# Mutating a helical minibinder against a HEPN domain protein

The starting design was a 65-residue minibinder directed at a HEPN domain-containing protein from *Lactococcus garvieae*. All structures and binding effects described here were computed; none was measured.

Target sequence: LNIEYSNVEKEFNDILYKYFESQKLQDLIERYLTVGQNQMRVSTALLVLTSAIESYIRYGNGKNPNLQKKLNLIICGAYNKENNVSKIIKDNRDWYIHAEESKERKKLSETDLLPYVIDLQNYLREYILKELGVKDIPEVNKLVRLL

Starting binder: MSDKAFLALLFEYFLEKASKLKDEEEREKLFEVFYNAVVEFLKNNGKEDTAREFIDLVEDYLKKR

Modelled complex:
Amino acid sequence: LNIEYSNVEKEFNDILYKYFESQKLQDLIERYLTVGQNQMRVSTALLVLTSAIESYIRYGNGKNPNLQKKLNLIICGAYNKENNVSKIIKDNRDWYIHAEESKERKKLSETDLLPYVIDLQNYLREYILKELGVKDIPEVNKLVRLL
Amino acid sequence: MSDKAFLALLFEYFLEKASKLKDEEEREKLFEVFYNAVVEFLKNNGKEDTAREFIDLVEDYLKKR
């Protein structure tokens, strides 16, 4: 591999600039990393992650899509790409935060919810890296925690 | 809000990028470029406390490997 070191310097400078210019991106990253760095219940992690997503994502005109559409964007790349993972995550968020009785049959135990929360963490990580301008997003995030 | 968490994410991304290099000398050069770029950016933008946090994070990593 031939490395253009000035390109690497520019890449990291651009990422740093993007982070420091956007308080919303800073807030999203902090909430994402809080889940990864602290022990918490699976349902609590779900609520933190969905709250972070809900606070960050807006249409370009400033209007606020519903959580389902925001999850569709993060998981499948478009607001209107419906999928089961997004639906399960939204239904369980609704149950755990609002006690919505219409969603009770869709409630997952902590154990059954865990793989969805892990998947959401991975999708959100990819989304954050894209928002930072990272071009070569890793397929699997297995790196050891640095903090 | 703590910028340390972001710096850890940035360092994680760097380590993955560097892991694609087989040559130890190339990895060391890439590390130097990355380290200097982050430190210089932070200092040039008035983030000297954040630069110290990054330096400490890197030093802790080097002690553990």
């Amino acid at each position: 591999l031939n490395i253009e070191y000035s390109n690497v310097e520019k890449e990291f400078n651009d990422i740093l600039y993007k982070y420091f210019e956007s308080q919303k991106l800073q807030d999203l990253i902090e909430r994402y990393l809080t889940v990864g760095q602290n022990q918490m219940r699976v349902s609590t992690a779900l609520l933190v992650l969905t709250s972070a997503i809900e606070s960050y994502i807006r249409y370009g005109n400033g209007k606020n899509p519903n959580l389902q559409k925001k999850l569709n964007l993060i998981i499948c790349g478009a607001y209107n790409k419906e999928n089961n993972v997004s639906k399960i995550i939204k239904d369980n968020r609704d149950w755990y935060i609002h006690a919505e009785e219409s969603k009770e049959r869709k409630k997952l135990s902590e154990t059954d919810l865990l793989p969805y929360v892990i998947d959401l963490q991975n999708y959100l990580r990819e989304y954050i890296l894209k928002e930072l301008g990272v071009k070569d997003i890793p397929e699997v995030n297995k790196l050891v925690r640095l903090l | 809000m703590s910028d340390k968490a972001f710096l850890a994410l940035l360092f994680e991304y760097f380590l993955e990028k560097a892991s694609k290099l087989k040559d130890e000398e190339e990895r060391e050069k890439l590390f130097e470029v990355f380290y200097n770029a982050v430190v210089e950016f932070l200092k040039n933008n008035g983030k000297e406390d954040t630069a110290r946090e990054f330096i400490d994070l890197v030093e802790d990593y080097l002690k553990k490997r």

Two binder helices lay against a largely helical target surface. On helix 1, Phe6 sat among target Ile15, Leu16, Tyr19, Ile29 and Leu132, while Leu10 and Phe14 met target Phe12. Binder Asp3 and Tyr13 hydrogen-bonded to target Tyr19 and Glu11, respectively. Helix 2 ran along the target from Tyr5 to Phe20.

Each variant was made from, and compared with, the best design so far, called the baseline. Mutations always refer to the binder.

## 1. S2E+A5K+L42R

This variant's predicted grip on the target was far looser than before. Binder Ala5 and Leu42 had touched target Leu33 and Phe20, respectively. Charges may have suited these nonpolar neighbours poorly, but the variant had no reliable pose to inspect.

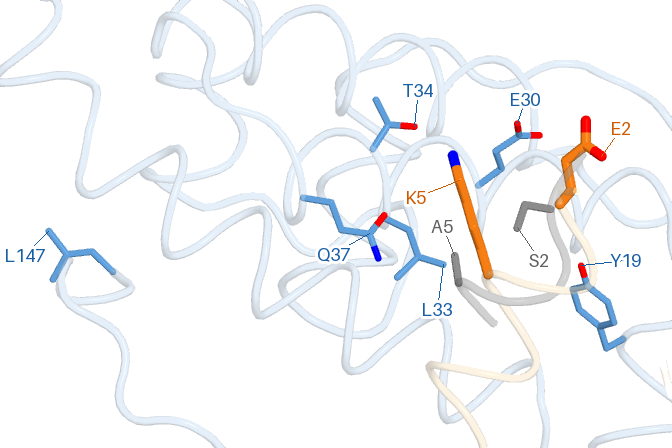
A5K and S2E near target Tyr19, Glu30 and Leu33, with old side chains gray, new ones orange and target residues blue. The close-ups each come from a single predicted structure, whose polar contacts are dashed; the text follows the consensus of the predictions, so the two can differ.

## 2. F6I+E26W

With F6I+E26W, the binder was expected to bind far less avidly than the baseline. Its placement became uncertain. The smaller, branched isoleucine perhaps underfilled the hydrophobic site of binder Phe6, although a bulky tryptophan where Glu26 had grazed target Tyr5 could also have contributed.

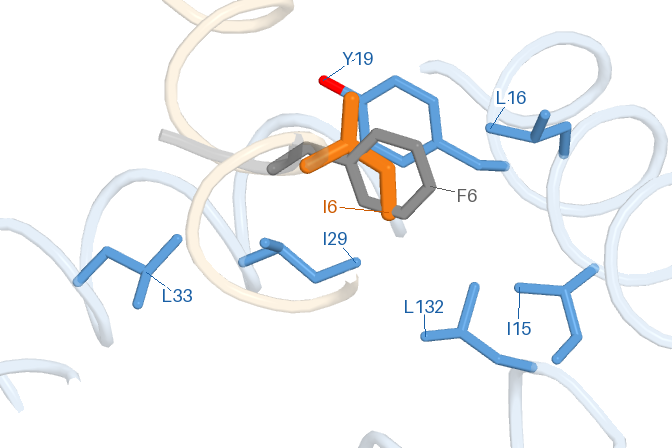
F6I among target Ile15, Leu16, Tyr19, Ile29 and Leu132.

## 3. S2A+A5M+K22P

Under S2A+A5M+K22P, computed affinity moved upward, and all three mutations were carried forward. Binder Ala2 rested on target Glu30, which serine had only brushed. The longer Met5 kept target Leu33 and reached Gln37, while binder position 22 stayed off the interface. Binder Lys17 also gained a salt bridge to target Asp136. The added packing plausibly helped, but no mutation was tested alone.

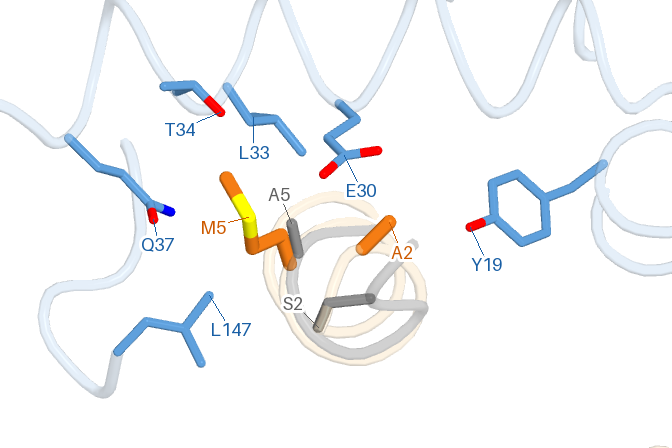
A5M and S2A near target Glu30, Leu33 and Gln37.

## 4. L30E+V38I+F41P

In this mutant, predicted binding was greatly diminished, and no dependable pose emerged. Binder Leu30 had contacted target Tyr5 and Val8, while Val38 and Phe41 had shared target Leu16. Proline probably disrupted helix 2, and glutamate put charge into a nonpolar contact.

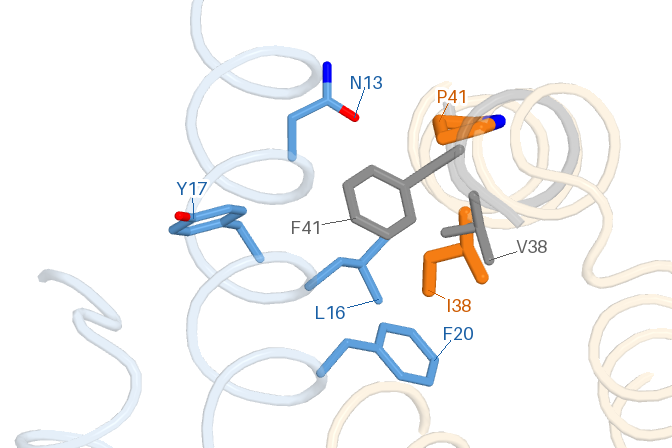
F41P and V38I near target Leu16, Tyr17 and Phe20.

## 5. A2M+A8V+L42F

Applied to the baseline, A2M+A8V+L42F yielded a far looser predicted binder. Binder Met2 added contacts with target Tyr19, Gln26 and Ile29, and Val8 reached target Leu146 and Leu147. Binder residue 42 exchanged target Phe20 for Leu16. Given these gains, the contacts did not readily explain the decline.

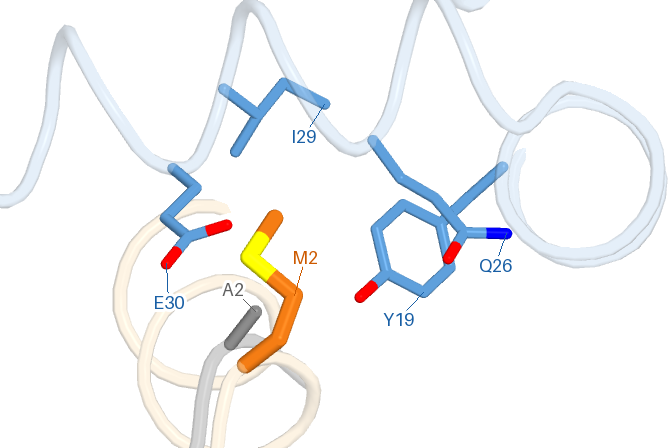
A2M beside target Tyr19, Gln26, Ile29 and Glu30.

## 6. F6W+L10M+E16M

The prediction was that F6W+L10M+E16M weakened binding severely. The binder could not be placed with confidence. Tryptophan may have been too large for the Phe6 site, or flexible methionine a poor substitute for binder Leu10 against target Phe12, Ile15 and Leu16.

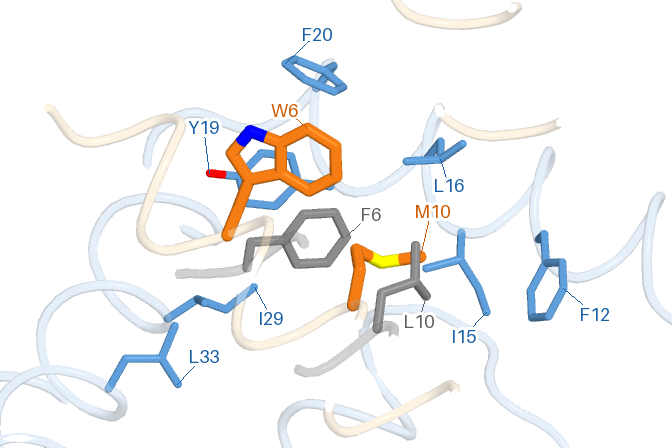
F6W and L10M near target Phe12, Ile15, Tyr19 and Ile29.

## 7. F6D+L9Y

The F6D+L9Y variant's modelled grip was far looser than the baseline's, and its pose was unresolved. Binder Leu9 had lacked a steady partner, whereas Phe6 had nestled against target Ile15, Tyr19, Ile29 and Leu132. Burying a charged aspartate there would probably be costly.

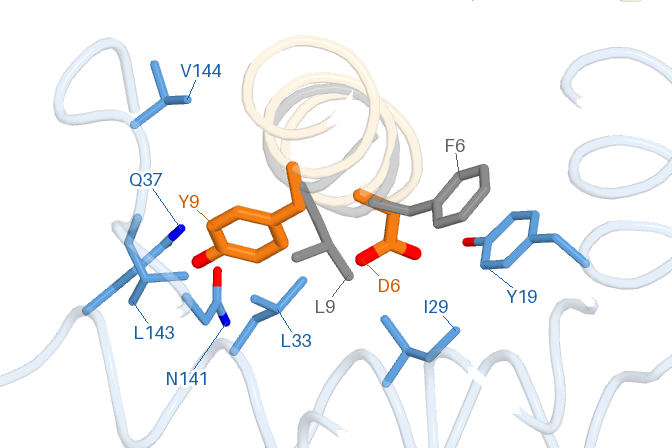
F6D and L9Y laid onto the earlier design's pose, near target Tyr19, Ile29 and Leu33.

## 8. K4R+F41E

The binder with K4R+F41E was expected to bind less avidly than the baseline. Binder Phe41 had covered target Leu16, Tyr17 and Phe20, but glutamate retained only Leu16. Arg4 merely skimmed target Leu147, so lost aromatic packing was the likelier cause.

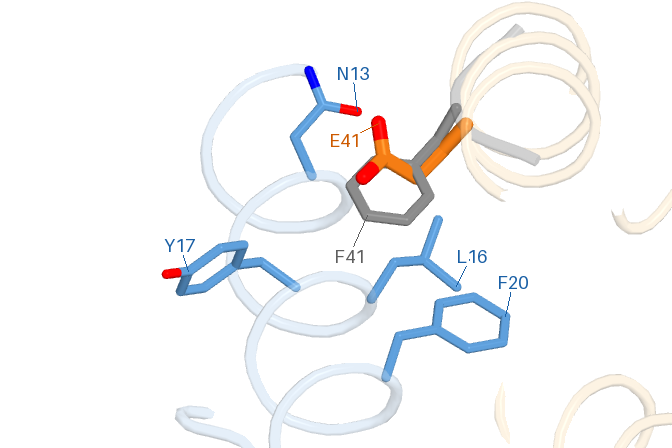
F41E opposite target Leu16, Tyr17 and Phe20.

## 9. L9F+A37T

Under L9F+A37T, predicted affinity rose sharply, and both mutations joined the baseline. Unlike the leucine it replaced, binder Phe9 settled against target Leu33 and Leu129. Thr37 pressed on target Glu9 and Phe12, whereas alanine had made only glancing contacts. Either larger side chain, or both, may have filled unused space.

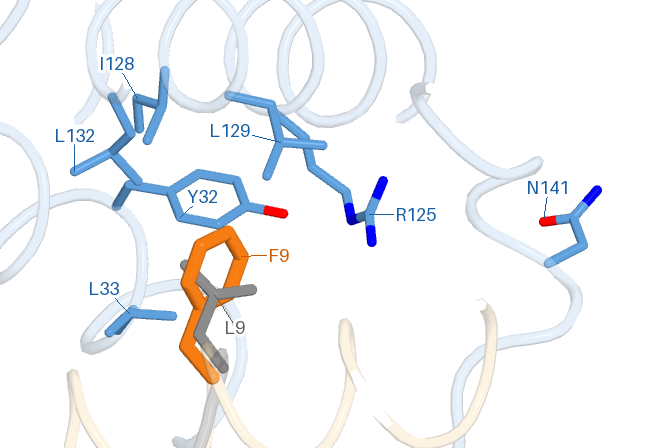
L9F near target Tyr32, Leu33 and Leu129.

## 10. E16Q+E26W+T37K

This mutant showed greatly diminished computed binding. Binder Lys37 kept target Glu9, without a salt bridge, and lost target Phe12. Gln16 only brushed target Arg125, and Trp26 gained a backbone hydrogen bond to target Tyr5, which binder Val33 no longer touched. Poorer packing along helix 2 may have outweighed that bond.

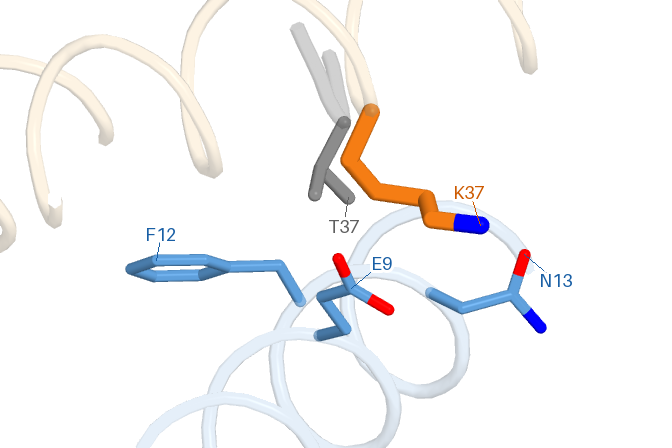
T37K beside target Glu9, Phe12 and Asn13.

## 11. F6L+E12A+Y13F

Introducing F6L+E12A+Y13F yielded a much looser binder in the model. Binder Leu6 fell short of target Leu132, and Phe13, lacking a hydroxyl, lost the hydrogen bond to target Glu11. Binder position 12 remained unengaged. The pose shifted and binder Leu10 left target Phe12 and Leu16, suggesting a disturbed hydrophobic centre.

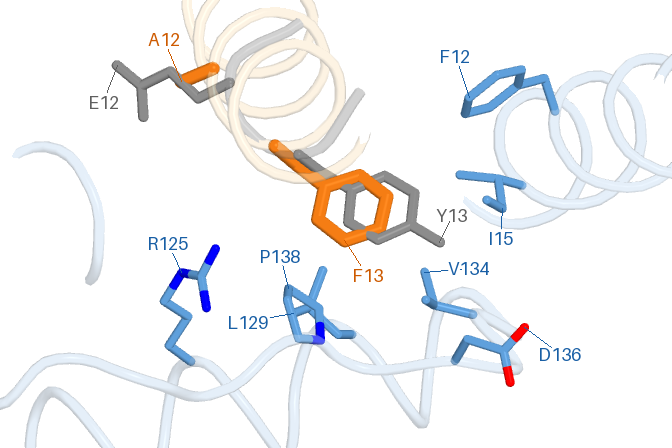
Y13F and E12A near target Phe12, Leu129, Val134 and Pro138.

## 12. F11P+Y13R

F11P+Y13R was predicted to weaken binding greatly. Binder Arg13 formed a salt bridge with target Glu11 but lost target Val134, and the binder moved. Binder position 11 had no steady contact before or after, yet proline, which cannot donate a backbone hydrogen bond, may have distorted helix 1.

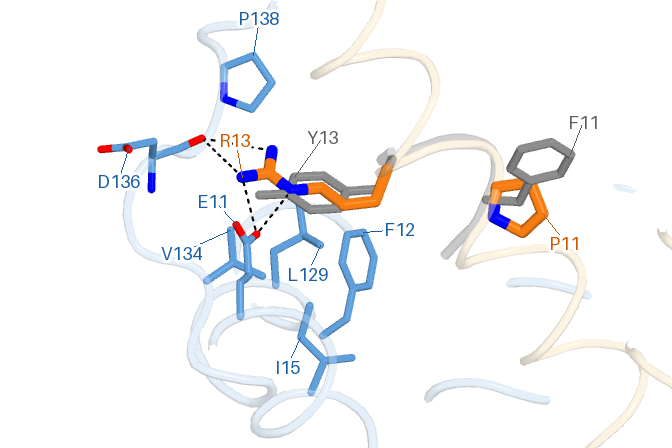
Y13R and F11P near target Glu11, Phe12 and Val134.

## 13. D3V+E12G

This variant's predicted grip was about as tight as before, and the baseline was retained. In a shifted pose, binder Val3 kept target Phe20 but lost aspartate's hydrogen bond to target Tyr19. Gly12, like the glutamate it replaced, had no lasting partner. The hydrogen bond therefore appeared dispensable.

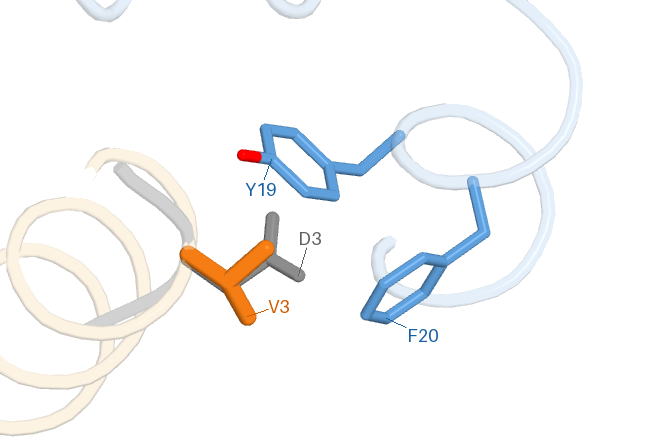
D3V beside target Tyr19 and Phe20.

## 14. F6L+K17N

With F6L+K17N, the binder was expected to bind far less avidly. Binder Asn17 forfeited lysine's salt bridge to target Glu11. As in variant 11, Leu6 missed target Leu132, the pose shifted, and binder Leu10 lost target Phe12 and Leu16. The repetition implicated F6L without isolating it.

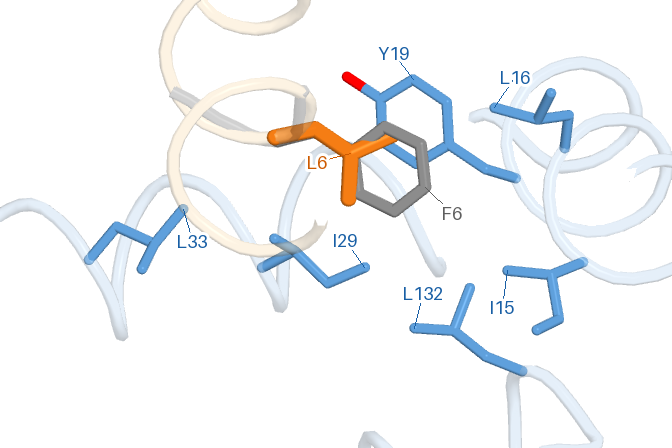
F6L among target Tyr19, Ile29 and Leu132.

## 15. F11Y+L42S

Under F11Y+L42S, computed affinity fell steeply. Binder position 11 stayed off the interface, while small, polar Ser42 gave up leucine's contact with target Phe20. Binder Leu10 also lost target Phe12. Reduced cover of these aromatic rings was a plausible cause.

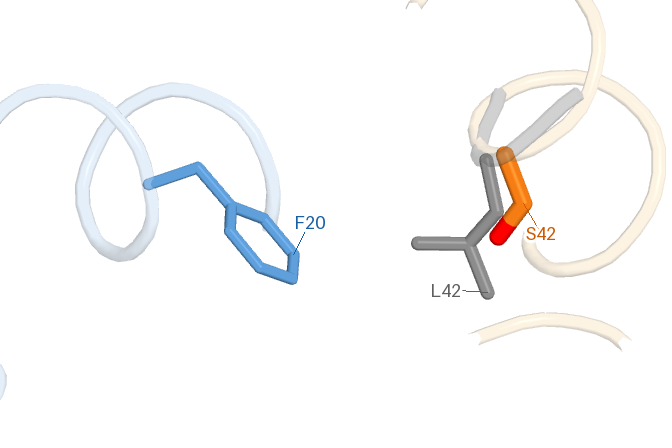
L42S beside target Phe20.

## 16. Y13L+L21V

In mutant Y13L+L21V, predicted binding was enhanced, and both mutations were kept. Binder Leu13 gave up target Glu11 and Phe12, retained Val134 and gained Leu129. Val21 lost leucine's contacts with target Leu1 and Ile3. The pose shifted, and binder Lys17 gained a hydrogen bond to the backbone of target Lys135. An aliphatic residue 13 may have seated helix 1 better, though V21's part could not be separated.

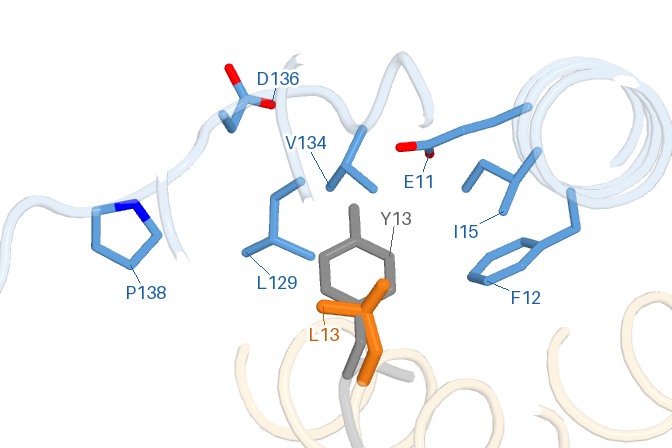
Y13L near target Glu11, Phe12, Leu129 and Val134.

## 17. L13I+K47R

L13I+K47R yielded a binder predicted to be roughly equivalent to the baseline, and was not carried forward. Binder Ile13 still met target Leu129 and Val134, and Arg47 still lay on target Phe20. Both exchanges conserved side-chain character, consistent with the similar outcome.

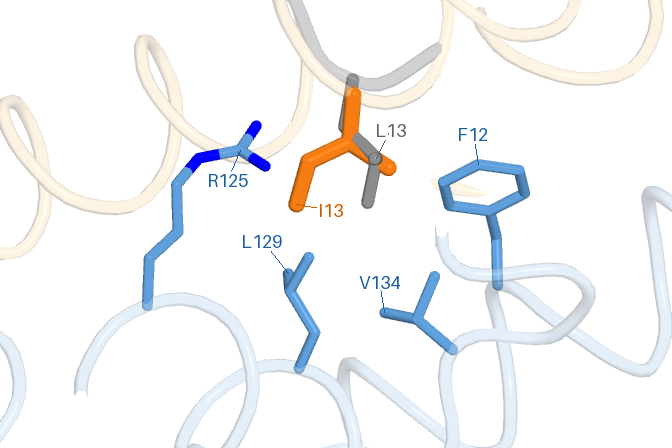
L13I near target Phe12, Arg125, Leu129 and Val134.

## The final design

Variant 16 was the best overall, with far stronger predicted binding than the starting design. It carried S2A+A5M+L9F+Y13L+L21V+K22P+A37T.

Final binder: MADKMFLAFLFELFLEKASKVPDEEEREKLFEVFYNTVVEFLKNNGKEDTAREFIDLVEDYLKKR

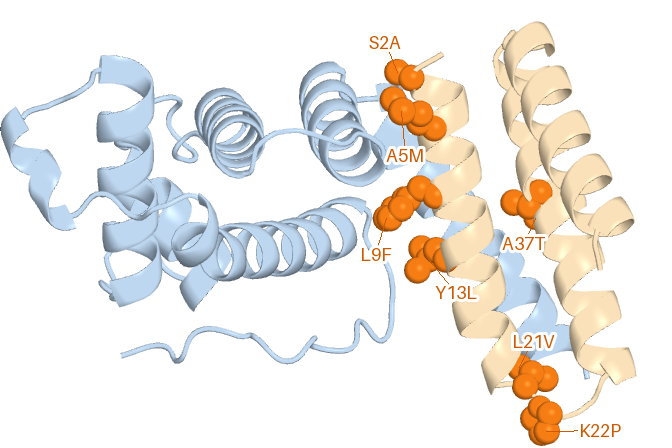
The final complex, with the target pale blue, the binder pale orange and side chains that differ from the start as orange spheres.

## What this target wants from a binder

The predictions favored a broad hydrophobic face across both helices, although every mutation came with others, so individual preferences remain inferences. On helix 1, they favored Phe6 against target Tyr19, Ile29 and Leu132, and sizeable nonpolar residues at positions 5 and 9 over target Leu33. Leucine or isoleucine at binder position 13 suited target Leu129 and Val134. Binder Leu10 and Phe14 covered target Phe12, while Lys17 supplied a positive charge for target Glu11.

On helix 2, the favored arrangement placed Leu30 against target Tyr5 and Val8, compact Thr37 against target Glu9 and Phe12, and aromatic Phe41 with Leu42 over target Phe20.

The predictions argued against replacing binder Phe6 or Leu42, putting proline within either helix, and introducing charge at packing positions such as 30, 37 and 41.